Designing an antibody against a CopG family protein

The target is a CopG family ribbon-helix-helix protein from Acaryochloris: MPEKGRKKVRGQPELYDEVKGQVNLSLTETGVQGLDSLAKKMGLSRSEFIEQIGRGMLPVLSLQEKNTLRKLLEQLEGEPLNDELGASVKAIRHLLD

The starting antibody Fv, numbered sequentially along each chain: VH: QVQLVQSGGGVVQPGRSLKLSCLASGYSISYRYENWVKQRPGRGLEWIGRIDVEEDIPHYNQDFKDRFTISRDKSKNTLYLQMNSLRPEDTAVYYCARERISGLFDWGQGTLVTVSS VL: DIQMTQSPSTLSASVGDRVTITCKASENVEDKLSWYQQKPGKAPKLLIYGITVLKTGVPSRFSGSGSGTDFTLTISSLQPDDFATYYCGQTYDGEFTFGQGTKVEVK

Predicted complex (target, then binder):
């Protein structure tokens, strides 16, 4: 089980206006490893990754939503785009990575 | 529309070096990596490594890291594979492939390298 | 390292058969799963990406399914053009790993 939530270190501000508490989750080893890998890609701990998802700070896209965007990007192949549209396409590409 | 044209293969003696080229034509807004893939005669596909087309930083399969170098000339839109200290087991067809949206969408025609004494 | 295991290694089939090929990943690869077709003397070509999306120009008799670690390529009614070797590939972990391949040959 994760360690119970702790008070902030003296002189160090809290990240949020509330203290994190302990929450029990039943996850498979595969699920835990997947969470840790995703969190690492974002530079976050497992707990902070879950926190940001719950706060709506990180998007969660379904497979259908991701594949709709992937198909759009496939259909744009070979077309020159202006700088603004090109930057938006690159941002969508990074979201799908 | 995107085409990858490979060159630079041939027959070489063990211990020699060879540099393979992969010229890309056309533009792909969505790709991120250019890859090299090895296939020995009658065998499956083996990933060698890739290079990030924006950062120009290569990443390698550990099995090839010591002898093979991936580089790119952005002005010529050409990907390279430098192969050093060649061995008979390096005899294979070598493919370049462009990676986009989590797939290898574009493949070169393949370049045969034969290492024999 | 994520390993990809295909089965079967070889499959004998007739034109018109339903063909299924499976690919199992040693770790969760999310939706970073793709399928390739290769004919003798030719480069591989992409059939399916994102588990289920057919690349433009790929016939609709091809389909992909699965999630996480278990994936399937299906050919609903095998055609003469479909005798080939098929590979799955993953790129979840920053590398590209292929399955060992499945040869679909004439029965």
């Amino acid at each position: 089980m994760p360690e119970k939530g702790r008070k902030k270190v003296r002189g160090q501000p809290e990240l949020y206006d509330e203290v994190k508490g302990q929450v029990n989750l039943s996850l498979t080893e595969t699920g835990v490893q997947g969470l840790d890998s995703l969190a690492k890609k974002m530079g976050l701990s497992r707990s902070e990754f879950i926190e940001q998802i719950g706060r709506g700070m990180l998007p969660v896209l379904s497979l259908q939503e991701k594949n709709t965007l992937r198909k759009l990007l496939e259909q744009l192949e070979g077309e020159p785009l202006n700088d603004e549209l090109g930057a938006s396409v690159k941002a969508i590409r990074h979201l799908l990575d | 529309q995107v085409q990858l044209v490979q060159s630079g293969g041939g027959v070489v003696q063990p211990g020699r070096s060879l540099k393979l080229s992969c010229l890309a034509s056309g533009y792909s807004i969505s790709y991120r990596y250019e890859n090299w893939v090895k296939q020995r005669p009658g065998r499956g596909l083996e990933w060698i490594g890739r290079i990030d087309v924006e950062e120009d930083i290569p990443h390698y399969n550990q099995d090839f890291k010591d002898r093979f170098t991936i580089s790119r000339d952005k002005s010529k839109n050409t990907l390279y594979l430098q192969m050093n200290s060649l061995r008979p087991e390096d005899t294979a067809v070598y493919y370049c492939a462009r990676e986009r949206i989590s797939g290898l969408f574009d493949w070169g025609q393949g370049t045969l390298v034969t290492v024999s004494s | 390292d994520i390993q990809m295991t295909q089965s079967p290694s070889t499959l004998s089939a007739s034109v018109g058969d339903r063909v299924t090929i499976t690919c199992k990943a040693s770790e969760n690869v999310e939706d970073k799963l793709s399928w390739y077709q290769q004919k003798p003397g030719k480069a591989p070509k992409l059939l399916i990406y994102g588990i289920t999306v057919l690349k433009t120009g790929v016939p609709s008799r091809f389909s992909g399914s699965g999630s996480g670690t278990d994936f399937t390529l299906t050919i609903s009614s095998l055609q003469p053009d479909d005798f080939a070797t098929y590979y799955c590939g993953q790129t979840y972990d920053g590398e590209f790993t292929f399955g060992q391949g499945t040869k679909v040959e004439v029965k």

All structures and binding effects here are computed predictions, not measurements.

1. Heavy I29K changes a CDR-H1 residue resting on target L81 and V89, and heavy D106F removes a CDR-H3 acid near target E77. Keep, cut, or indifferent? Indifferent; predicted binding is flat, and the starting design remains the template. Heavy K29 retains only L81, while heavy F106 lies against E77. Relieved repulsion may offset lost packing.

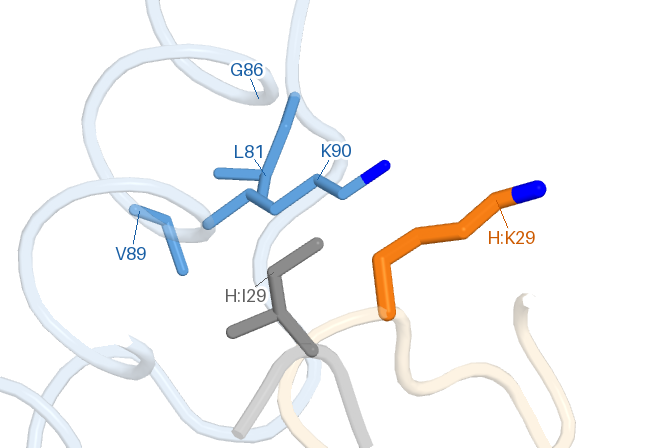
Heavy I29K near target L81 and V89, with the old side chain gray, the new one orange and target residues blue. Here and below, any dashes link polar atoms that lie close in one sampled model; a bond that most other predictions lack is treated as absent in the text.

2. Heavy I101, in CDR-H3, contacts target R70, L73 and E74. Light D31, in CDR-L1, touches target L63 and forms salt bridges with K66 and R70. Does the heavy I101H, light D31V variant bind more tightly than the template? No; predicted binding is far weaker. The complex cannot be modelled reliably. Valine cannot pair with those positive charges, though the more polar histidine may also contribute.

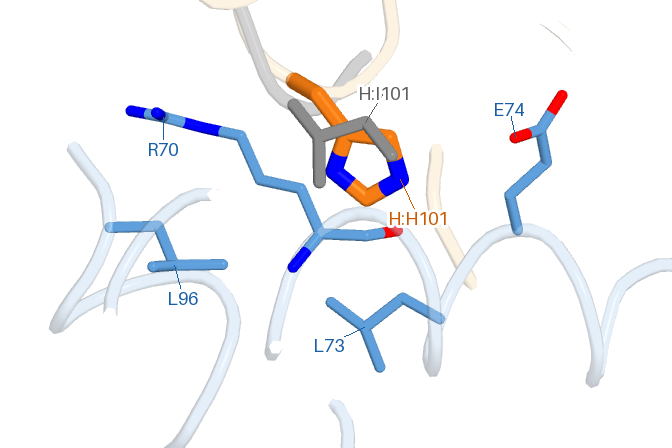
Heavy I101H beside target R70, L73, E74 and L96.

3. Heavy Y33D alters a CDR-H1 residue with no lasting target contact, and light E30F gives up a CDR-L1 salt bridge to target K66. Is this variant better, worse, or the same? Better, by prediction, and it becomes the template. Light F30 settles on target G34 and L38, heavy R32 gains a salt bridge to target E77, and heavy D33 makes no stable contact. The ring plausibly covers a nonpolar patch, but neither edit is tested alone.

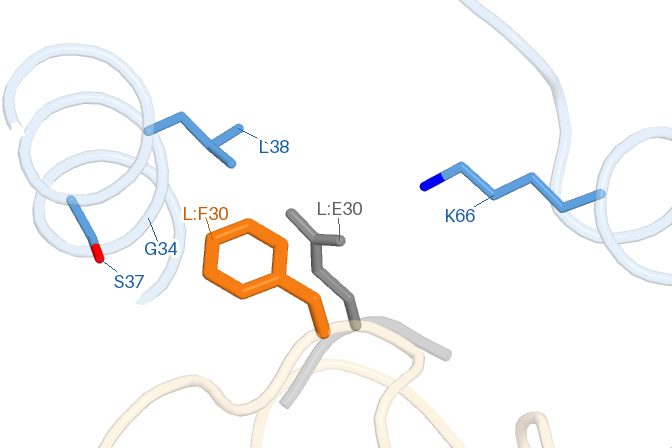
Light E30F with target G34, S37, L38 and K66.

4. Heavy I101W enlarges the residue on target R70, L73 and E74. Light K32H replaces a CDR-L1 lysine that sits near target R70 and hydrogen-bonds to the L96 backbone. What does this pair do to the interaction? It is predicted to loosen it. Heavy W101 reaches target R93 and L96 but leaves E74, while light H32 only grazes target D97. Heavy R100 loses its hydrogen bonds to the target backbone, suggesting that the bulky ring displaces CDR-H3.

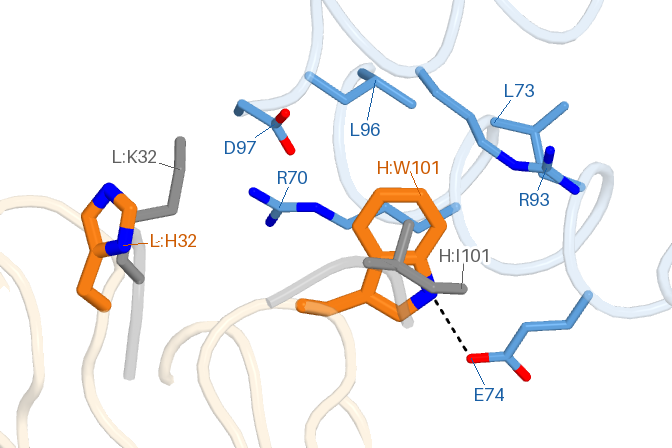
Heavy I101W and light K32H among target R70, L73, E74, R93, L96 and D97.

5. Heavy R32G removes the CDR-H1 salt bridge to target E77, and light D31P removes those to target K66 and R70. The claim is that this variant binds better: agree or disagree? Disagree; it is predicted to bind far worse. No dependable pose emerges. Besides the lost charges, glycine and proline could each disturb a loop's shape.

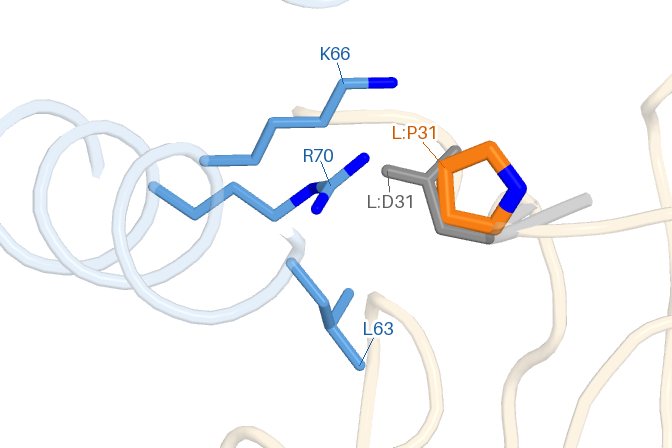
Light D31P near target L63, K66 and R70, with the variant laid onto the earlier design's pose.

6. Heavy E55N changes a CDR-H2 residue without a steady target contact, and heavy F105E replaces a CDR-H3 ring lying on target E74. Is this a gain or a loss? Seemingly neither; the prediction is a wash, and the template stays. Heavy N55 remains unengaged, and heavy E105 puts a like charge near E74. New contacts from heavy I101 to target E77 and L96 may compensate.

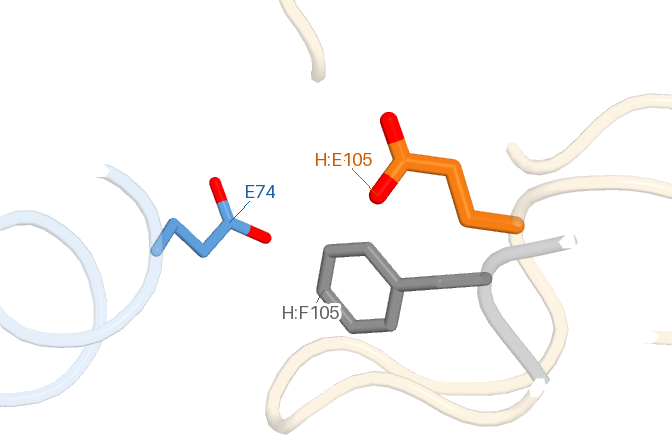
Heavy F105E beside target E74.

7. In CDR-L2, light T52 hydrogen-bonds to target N67, and light K55 skims target K71 and E74. What is your call on light T52I with K55R? Cut; predicted binding worsens. Light I52 still meets N67 but has no hydroxyl, and light R55 stays peripheral. The missing hydrogen bond is the likeliest cost.

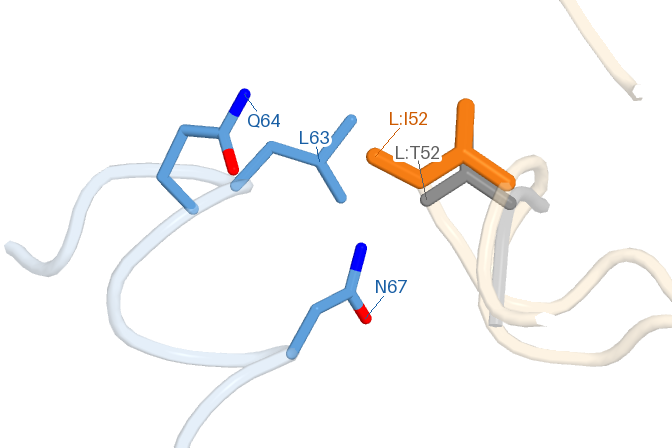
Light T52I near target L63, Q64 and N67.

8. Heavy I101Q makes the contact with target R70, L73 and E74 polar. Light Y49F trims a framework tyrosine that lies on R70 and E74 and hydrogen-bonds to the latter. Does this variant bind more tightly? No; modelled binding is weaker. Heavy Q101 bonds to the R70 backbone but leaves E74, and light F49 keeps only its packing. Heavy R100 also loses its backbone bonds to the target, so weaker anchoring around E74 may be responsible.

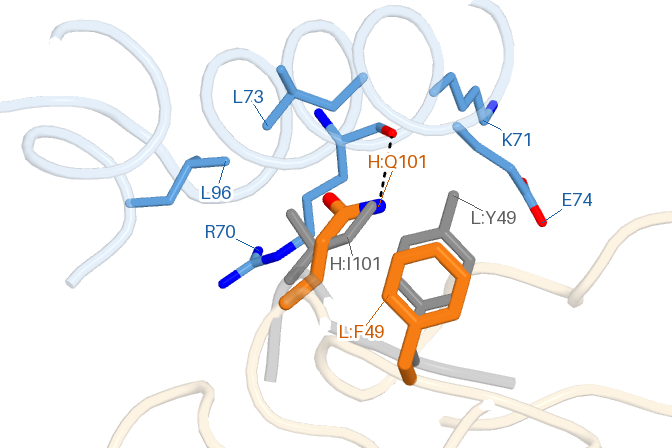
Heavy I101Q and light Y49F with target R70, K71, L73 and E74.

9. Light N28, in CDR-L1, touches target T30 and bonds through its backbone to Q33. Light T56, in CDR-L2, bonds to target E74 through both side chain and backbone. Is light N28T with T56N better, worse, or the same? About the same in the prediction, so neither is kept. Light T28 only brushes the target, while light N56 retains the backbone bond. The lost contacts appear dispensable.

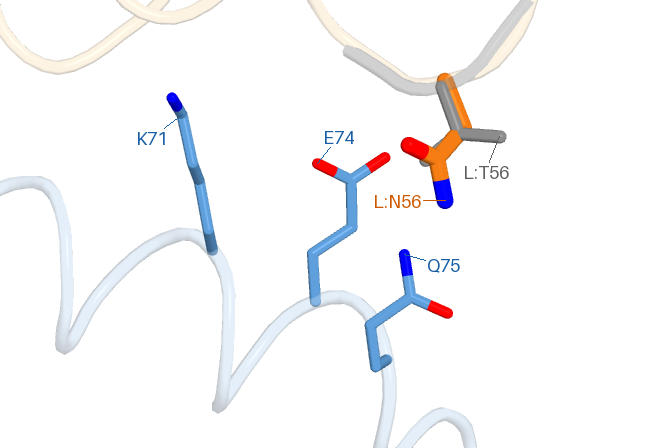
Light T56N near target K71, E74 and Q75.

10. Light D31Y puts a ring in place of the acid facing target K66 and R70, and light T56V removes a hydroxyl bonded to target E74. What happens to the interaction? It is predicted to loosen greatly. The antibody cannot be placed with confidence. Since light T56N was tolerated, suspicion falls mainly on losing light D31.

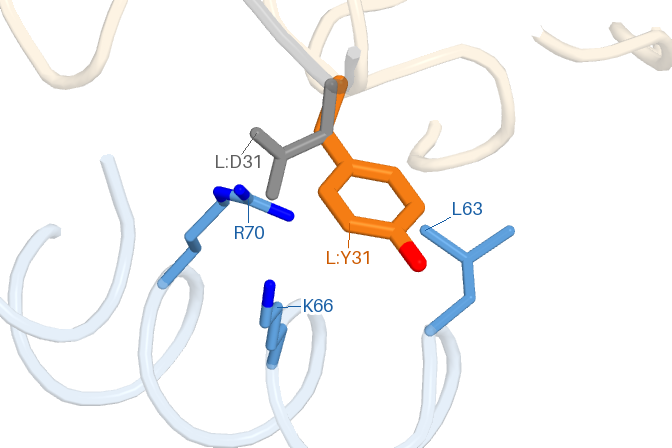
Light D31Y beside target L63, K66 and R70.

11. Heavy R100, in CDR-H3, pairs with target E77 and bonds to the L73 and E74 backbone. Light L54, in CDR-L2, bonds through its own backbone to target K71. Heavy R100K with light L54E binds better: agree or disagree? Disagree; it is computed to be about equal, and the template stands. Heavy K100 keeps the salt bridge but drops the backbone bonds, so these may be inessential. Light E54 preserves its bond, which needs no particular side chain.

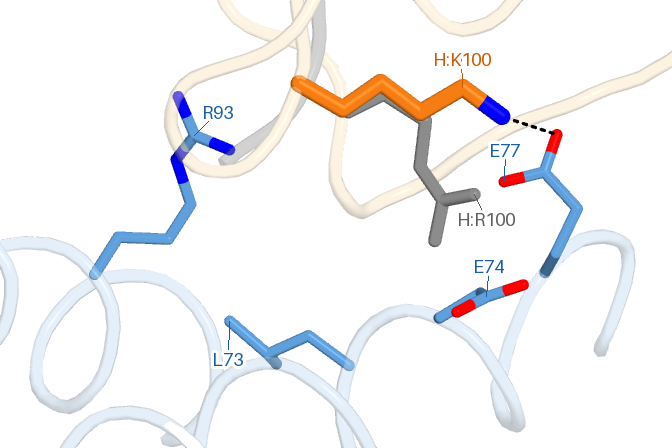
Heavy R100K among target L73, E74, E77 and R93.

12. Light D31S neutralizes the partner of target K66 and R70. Light Y92H changes a CDR-L3 residue that touches and hydrogen-bonds to target S37 and K41. Is this a gain or a loss? Seemingly a loss in predicted binding. Light H92 keeps most of the tyrosine's contacts, while light S31 offers only a hydrogen bond to R70, probably a poor substitute for charge pairing.

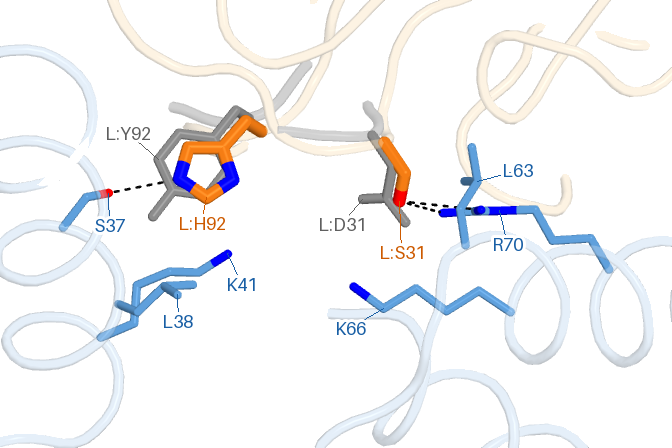
Light Y92H and D31S with target S37, K41, K66 and R70.

13. Light D31E lengthens the acid at target K66 and R70, and light Y49W enlarges the ring bonded to target E74. Keep, cut, or indifferent? Cut; binding is expected to worsen. Light E31 preserves the salt bridges, but light W49 leaves E74 for target N67 and K71 while still touching R70. That lost hydrogen bond could explain it, as could crowding by the longer acid.

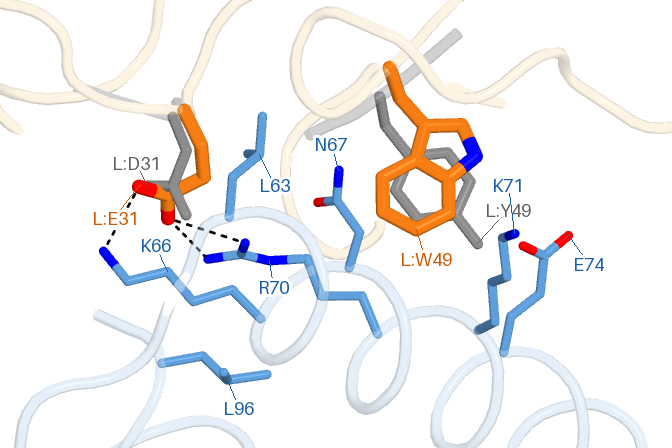
Light D31E and Y49W near target K66, N67, R70, K71 and E74.

14. Light D31L sets a hydrophobic side chain against target L63, K66 and R70, and light T56W replaces the threonine bonded to target E74. Does this variant bind more tightly? No; predicted binding is much weaker. Its position on the target is uncertain. Every variant with a nonpolar or aromatic residue at light 31 has behaved this way, which points to that position, although the tryptophan may add strain.

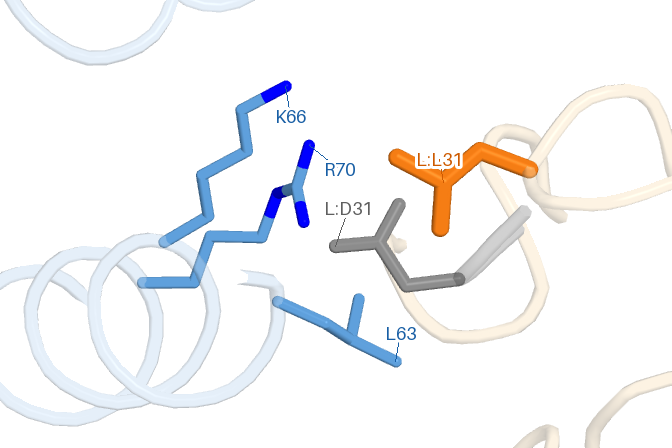
Light D31L facing target L63, K66 and R70.

15. Heavy F105Y adds a hydroxyl to the ring on target E74, and light F30N replaces the ring on target G34 and L38. Better, worse, or the same? Worse, as modelled. Heavy Y105 gains a hydrogen bond to E74, but light N30 hardly reaches target L38 or K66. Uncovering the nonpolar patch is the likely cost, consistent with the earlier gain that included light E30F.

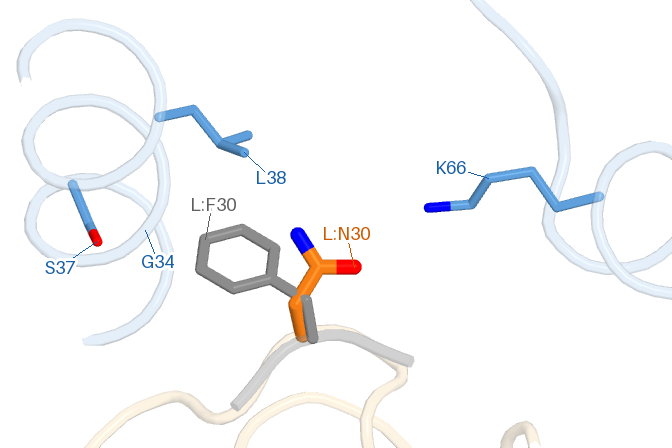
Light F30N near target G34, S37, L38 and K66.

16. Heavy R32F replaces an arginine that pairs with target E77 but sits close to the like-charged R93. Heavy I101V shortens the residue on target R70, L73 and E74. What does this do to the interaction? It is predicted to tighten it, and both edits are kept. Heavy F32 rests on target G78 and R93, heavy V101 retains L73, and heavy S28 and Y31 pick up target E79. Less repulsion and a closer fit to this target loop may explain the gain, though the edits cannot be separated.

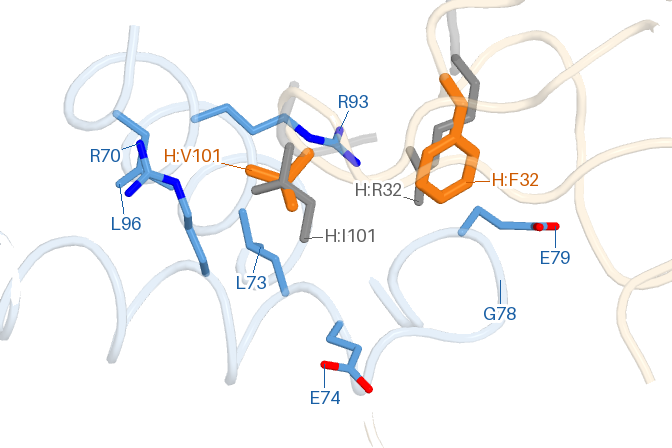
Heavy I101V and R32F with target L73, G78, E79 and R93.

The best design carries heavy R32F, Y33D and I101V and light E30F. Its predicted binding is far better than the start's, with moderate confidence in the modelled interface: VH: QVQLVQSGGGVVQPGRSLKLSCLASGYSISYFDENWVKQRPGRGLEWIGRIDVEEDIPHYNQDFKDRFTISRDKSKNTLYLQMNSLRPEDTAVYYCARERVSGLFDWGQGTLVTVSS VL: DIQMTQSPSTLSASVGDRVTITCKASENVFDKLSWYQQKPGKAPKLLIYGITVLKTGVPSRFSGSGSGTDFTLTISSLQPDDFATYYCGQTYDGEFTFGQGTKVEVK

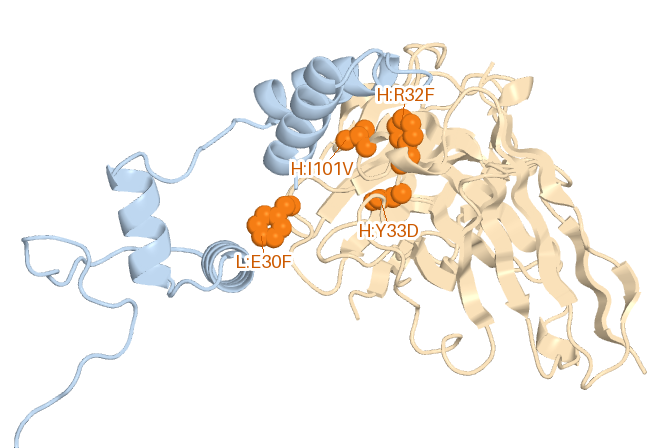
The whole final complex, target pale blue and binder pale orange, with side chains that differ from the start as orange spheres.

Because the edits came in pairs, what this target wants is inferred from patterns. The predictions most clearly favor aspartate at light 31, facing target K66 and R70. They also favor phenylalanine at light 30 on target G34 and L38, and phenylalanine at heavy 32 on target G78 and R93, together with a compact aliphatic residue at heavy 101 on target L73. Hydroxyls appear useful at light Y49, for target E74, and light T52, for target N67.

The predictions disfavor replacing light D31, especially with a nonpolar residue, placing a bulky or polar side chain at heavy 101, and losing the ring at light 30. Edits to heavy 29, 55, 100 and 106 and light 28 and 54 leave predicted binding about level in the pairs tried.